Single-residue variants of a minibinder against phosphocarrier protein HPr

A histidine is the landmark of this site on HPr, which uses it to relay a phosphoryl group in bacterial sugar uptake. Variants of a 94-residue helical minibinder were compared against this target. Every structure and outcome below was computed, and none was measured.

Target sequence: MKTFQYEITDPIGIHARPAGQLVKTAKAFQSKVMVEYNGKQTEATRLMSVMGMGIRHGSVVTVTVEGPDEEAAAQQLQAFFRETL

Starting binder sequence: SALVEFEEIMLGLLIQFERAYQAKNAEIKRMEKRIGKREAKRKARKFLEKYLRLRMKLKKKGIAVFVAAGGKDLKKVKRIAKKILKELIKELLA

Structure prediction before any mutation:
Amino acid sequence: MKTFQYEITDPIGIHARPAGQLVKTAKAFQSKVMVEYNGKQTEATRLMSVMGMGIRHGSVVTVTVEGPDEEAAAQQLQAFFRETL
Amino acid sequence: SALVEFEEIMLGLLIQFERAYQAKNAEIKRMEKRIGKREAKRKARKFLEKYLRLRMKLKKKGIAVFVAAGGKDLKKVKRIAKKILKELIKELLA
Repeated sequence: MKTFQYEITDPIGIHARPAGQLVKTAKAFQSKVMVEYNGKQTEATRLMSVMGMGIRHGSVVTVTVEGPDEEAAAQQLQAFFRETL
Repeated sequence: SALVEFEEIMLGLLIQFERAYQAKNAEIKRMEKRIGKREAKRKARKFLEKYLRLRMKLKKKGIAVFVAAGGKDLKKVKRIAKKILKELIKELLA
């Protein structure tokens, strides 16, 4: 299992375009990707759940990745968050 | 699957709602030269809060329509959700 935290820098948080990109990216992995914020957790592949978490500018989210490709997936997800959010 | 198709429909509608927000937000930021930095920031913050509240409303109403359709008939779901989007854009820009 791989885990990392990320502080959201996007002014409106995880909004529609980045949420759609996150979902697409997470679906390509062989690992289960979970996003946790404010005591709530959901799979990164669930668009409506991710957008419903209330993640905003300055929110610190925890991402957990577990599966056969977890190492590469975690590295790619860290890059995704850094580049997009 | 029906759930996947529903989420694709909602993503499209949420992107359209976001475009309406971005266009109006850009107008508010352009007002800075006329009304000053503090007032423009106040208006932009207030508008962001309105957008987030209405975006949640769009999400909730879309889910309700999908559930009411028994998780089926995605053409009907899309049609009704598009009407909801139009009403919420009117409310956002009012």

In the starting model, binder helix 1 ran past target H15, A16, L47 and M48, while helix 2 faced target M51, G52 and R56. Each round applied an edit to the reference, meaning the best design up to that point.

1. E18Y ranked about level with the starting design. Binder E18 had rested against target H15, hydrogen bonding to it and to the backbone of A16. The variant adopted a different pose, with Y18 against target A28, F29, A72 and Q76 and hydrogen bonded to D69. The tie therefore said little about tyrosine at the original site, and the edit was not kept.

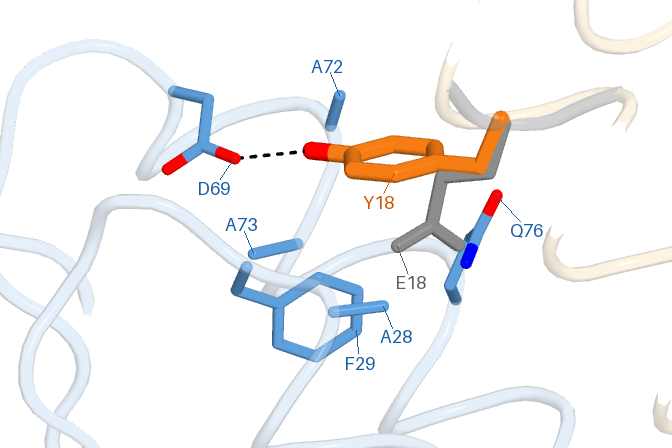
E18Y near target A28, F29, D69, A72 and Q76, with the old binder laid onto the new pose, the old side chain gray, the new one orange and target residues blue. Throughout, dashed lines are the polar contacts of just the one model drawn; the discussion ignores those that don't recur across predictions.

2. Q22G was computed to be unfavorable and was dropped. Binder Q22 had only grazed target I12, yet the variant could not be placed reliably on HPr. So marginal a contact hardly explains the loss; flexible glycine may instead have destabilized helix 1.

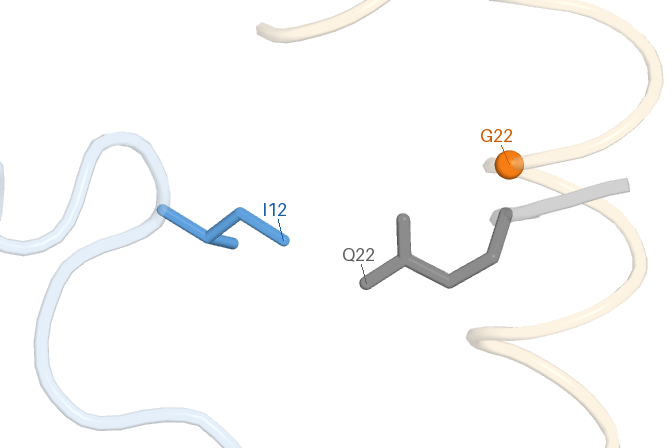
Q22G beside target I12.

3. V4D greatly increased predicted affinity and gave the new reference. Binder V4 had lacked a consistent partner, whereas D4 formed salt bridges with target K27 and R46. Binder L3 and E7 also settled against R46, and E7 gained a hydrogen bond to the backbone of target M48. A carboxylate between these basic residues probably anchored this end of the helix.

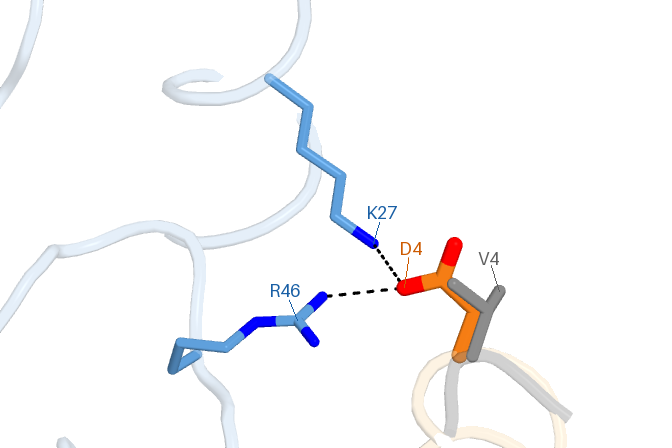
V4D with target K27 and R46.

4. Q22Y left predicted affinity essentially unchanged, and the reference stood. Binder Q22 made no persistent contact in this reference, while Y22 lay against target I12. That added nonpolar contact was perhaps too peripheral to matter.

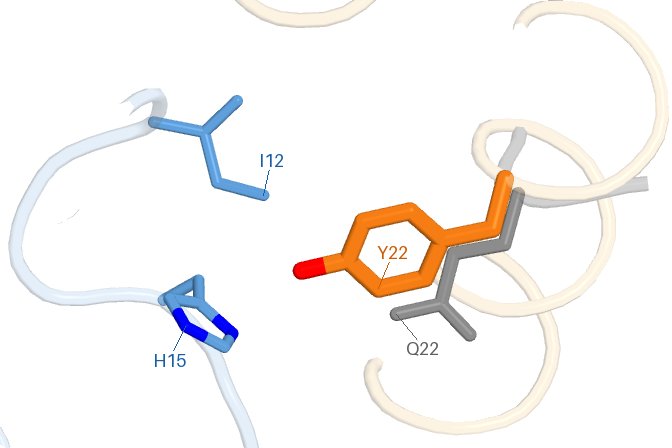
Q22Y near target I12 and H15.

5. L11F came out even in the prediction and was not retained. Binder L11 had covered target A16, G20 and L47, of which phenylalanine kept G20 and L47. Binder I15 picked up the contact with A16, while binder L52 parted from target R56. The patch appeared to accommodate a larger hydrophobic group without rewarding it.

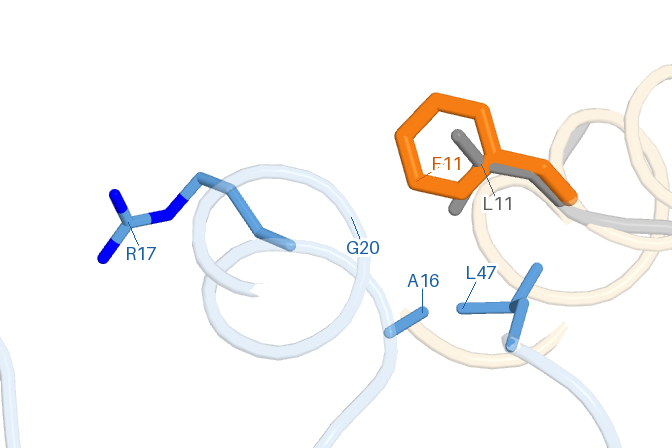
L11F among target A16, R17, G20 and L47.

6. E18R ranked far lower than the reference and was discarded. Glutamate had hydrogen bonded to target H15 and the A16 backbone, but with arginine no dependable binding mode emerged. Arginine cannot accept a hydrogen bond from a backbone amide through its side chain, and nearby target R17 may also have repelled it.

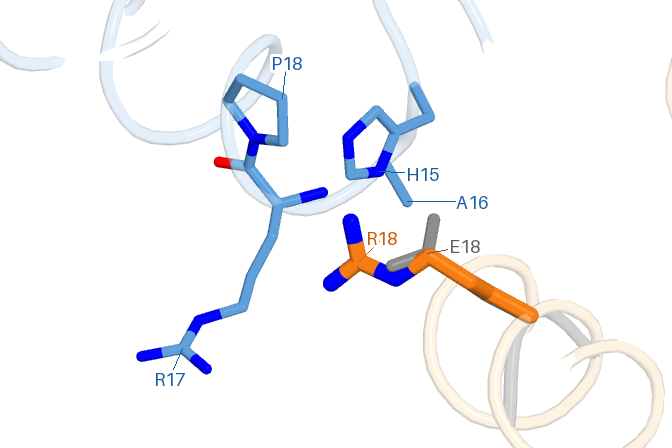
E18R, laid onto the earlier design's pose, with target H15, A16, R17 and P18.

7. E7K was expected to reduce affinity sharply and was rejected. Binder E7 had nestled against target R46, L47 and M48, forming a salt bridge with R46 and hydrogen bonds to the backbone of L47 and M48. The lysine variant had no trustworthy pose. Reversing the charge presumably placed a cation in a niche suited to an anion.

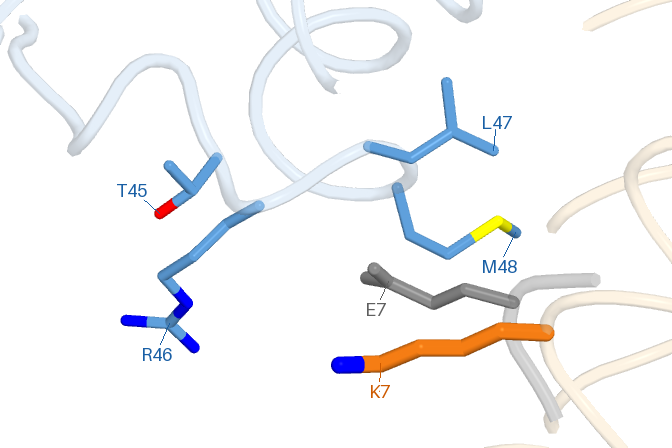
E7K beside target T45, R46, L47 and M48.

8. E7D came out far behind in the prediction, so glutamate stayed. Aspartate preserved the salt bridge to target R46 and contact with L47, but lost the backbone hydrogen bonds and the packing against R46 and M48. Binder L52 also lost touch with target R56. Charge alone was evidently insufficient: a side chain one methylene shorter probably could not reach the backbone.

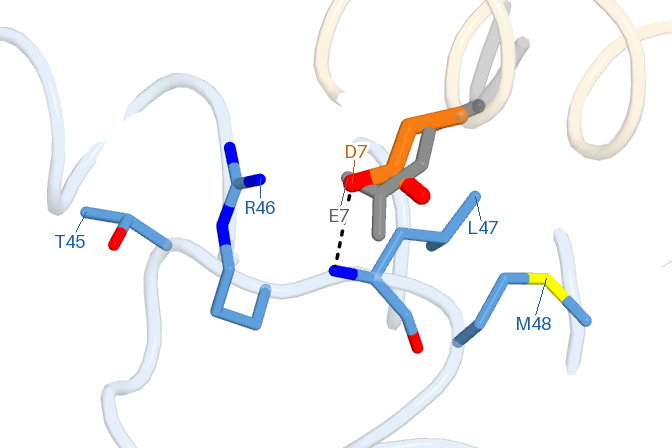
E7D with target T45, R46, L47 and M48.

9. E18D was computed to be favorable and joined V4D in the reference. Aspartate retained the hydrogen bonds to target H15 and the A16 backbone, although it no longer packed against H15. No new contact accounted for the gain. The shorter side chain may have made the same bonds while giving up less conformational freedom.

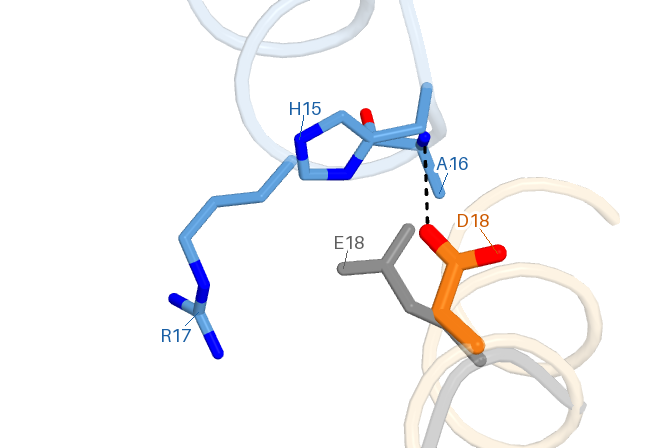
E18D next to target H15, A16 and R17.

10. K59V ranked far higher and was carried forward. Binder K59 had lain against target M48 and G52, whereas valine engaged M48 and M51. Elsewhere, binder F6 met target M48, binder Y51 met target I12, and binder R55 hydrogen bonded to the I12 backbone. A compact, uncharged side chain likely suited the methionine surface and let helix 2 seat more closely.

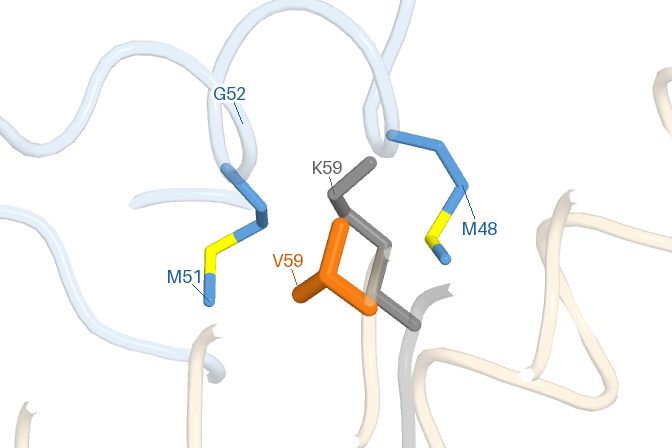
K59V with target M48, M51 and G52.

11. With E7M, predicted affinity decreased steeply, and the reference was kept. Methionine touched only target L47, forfeiting glutamate's salt bridge, backbone hydrogen bonds and remaining packing. Binder L3 and D4 also lost their hold on target R46. Together with rounds 7 and 8, this suggested that the position needed both the charge and the reach of glutamate.

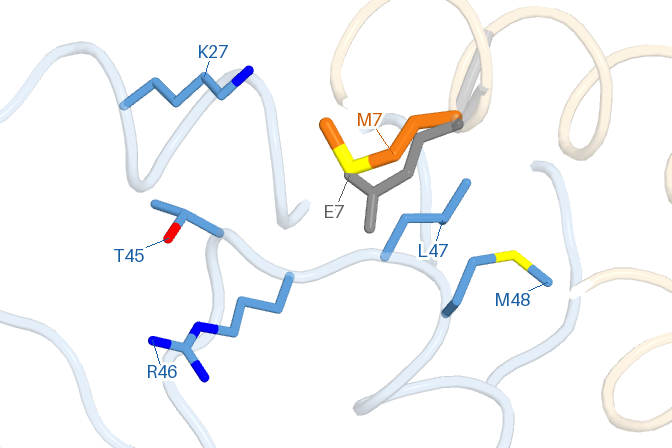
E7M near target K27, R46, L47 and M48.

12. M56Q was computed to be roughly neutral and was not adopted. Binder M56 had leaned on target G52; glutamine instead hydrogen bonded to the backbone of M51 and G52, and binder L52 gained contact with target R56. The polar bonds may simply have offset the lost packing and the cost of desolvating an amide.

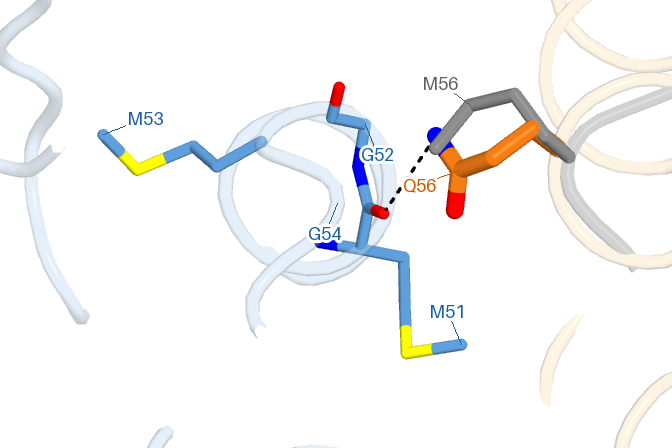
M56Q beside target M51, G52, M53 and G54.

13. E49A made no appreciable difference to the ranking, and E49 remained. The edit removed a salt bridge with target R56, and alanine found no lasting partner. That ion pair apparently contributed little, as is common when water competes for both charges.

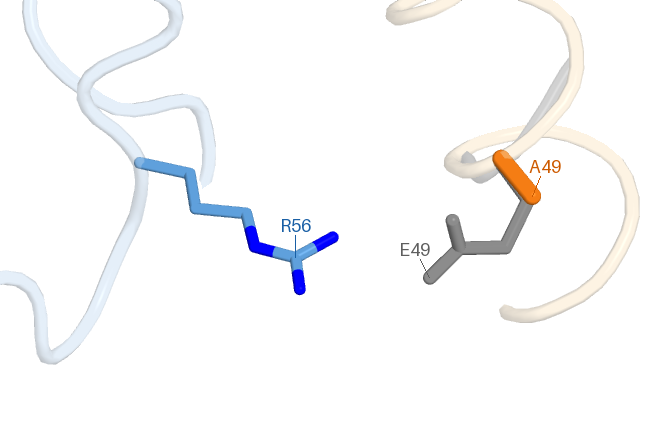
E49A with target R56.

14. D4E tied approximately with the reference in the prediction and was set aside. Glutamate maintained the salt bridge to target K27 but not that to R46, and binder E7 ceased to pack against target M48. Either acid seemed adequate here, possibly because pairing with K27 supplied much of the benefit.

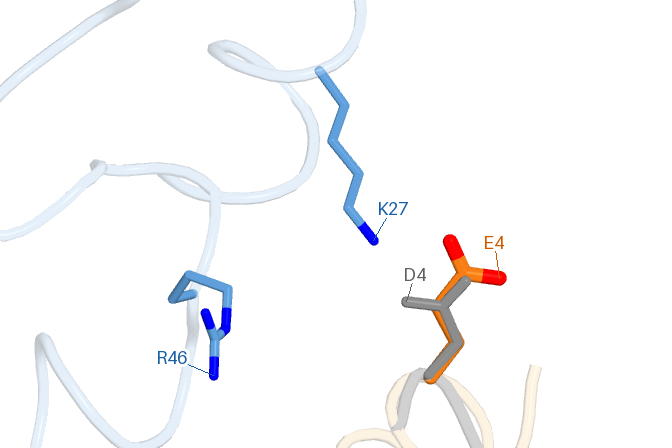
D4E near target K27 and R46.

15. Y51R was computed to be strongly unfavorable and was not kept. Like tyrosine, arginine contacted target I12, and it added a hydrogen bond to that residue's backbone. However, binder R55 shifted its hydrogen bond from the backbone of target I12 to that of I14 and left H15, while binder D18 lost its hydrogen bond to H15. Disruption around the histidine, perhaps from crowding positive charges, plausibly outweighed the new bond.

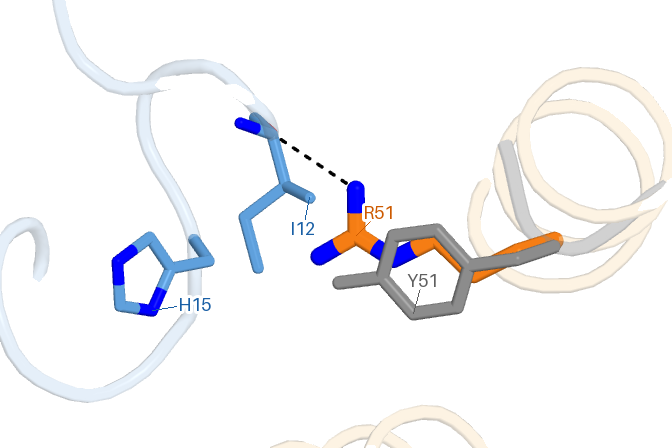
Y51R beside target I12 and H15.

16. L11Q was expected to leave affinity much as it was, so leucine was retained. Glutamine stayed against target L47 but gave up A16 and G20. As in round 5, the exact coverage of this patch appeared to matter little.

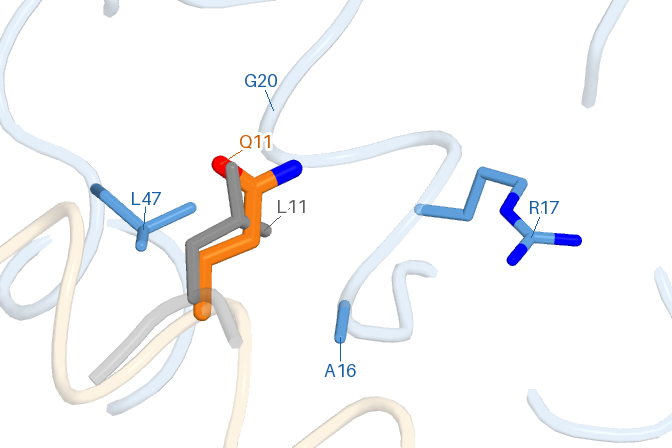
L11Q with target A16, R17, G20 and L47.

17. L52Y ranked alongside the reference and did not replace it. Binder L52 had merely brushed target I12 and R56; tyrosine packed against both and hydrogen bonded to the backbone of target H57. Binder D18 also gained packing with target H15, and binder R55 a hydrogen bond to the target I55 backbone. The contacts did not explain why these additions brought no advantage.

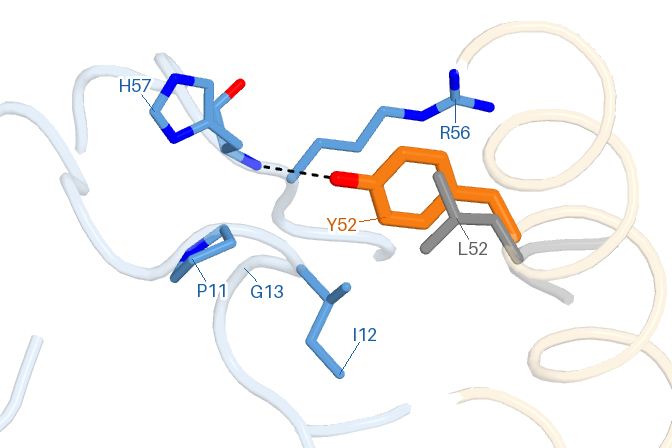
L52Y among target P11, I12, G13, R56 and H57.

The best design overall was V4D/E18D/K59V, which ranked far higher than the start and had a confidently predicted interface.

Final binder sequence: SALDEFEEIMLGLLIQFDRAYQAKNAEIKRMEKRIGKREAKRKARKFLEKYLRLRMKLVKKGIAVFVAAGGKDLKKVKRIAKKILKELIKELLA

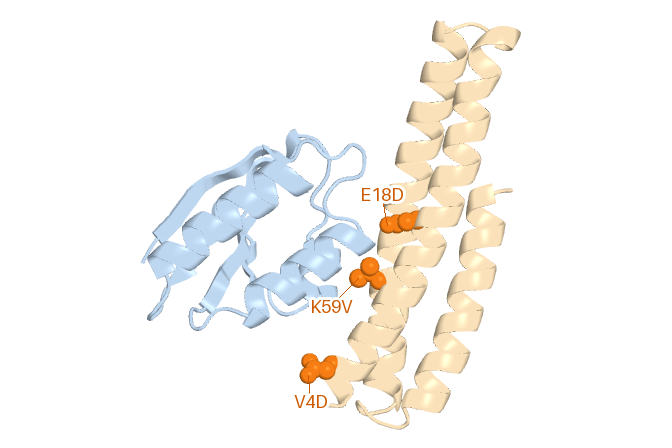
The final complex, with HPr pale blue, the binder pale orange and the V4D/E18D/K59V side chains as orange spheres.

The predictions favored a binder with acidic anchors flanking a hydrophobic center. At one end, binder position 7 called for glutamate, which reached both target R46 and the L47/M48 backbone, supported by aspartate or glutamate at position 4 facing target K27. At the other, aspartate was preferred at binder position 18, against target H15 and the A16 backbone. Between them, target M48 and M51 favored a compact nonpolar residue, valine, at binder position 59; binder F6, M10, L14 and I63 also covered this surface but were not varied. Tyrosine was preferred to arginine at binder position 51, where it lay on target I12 with binder R55 against target H15.

The predictions disfavored positive charge at binder positions 7, 18, 51 and 59, a shortened or uncharged side chain at position 7, and glycine at helical position 22. Positions 11, 49, 52 and 56 tolerated the edits tried, and extra contacts from tyrosine at position 22 or 52 did not increase predicted affinity.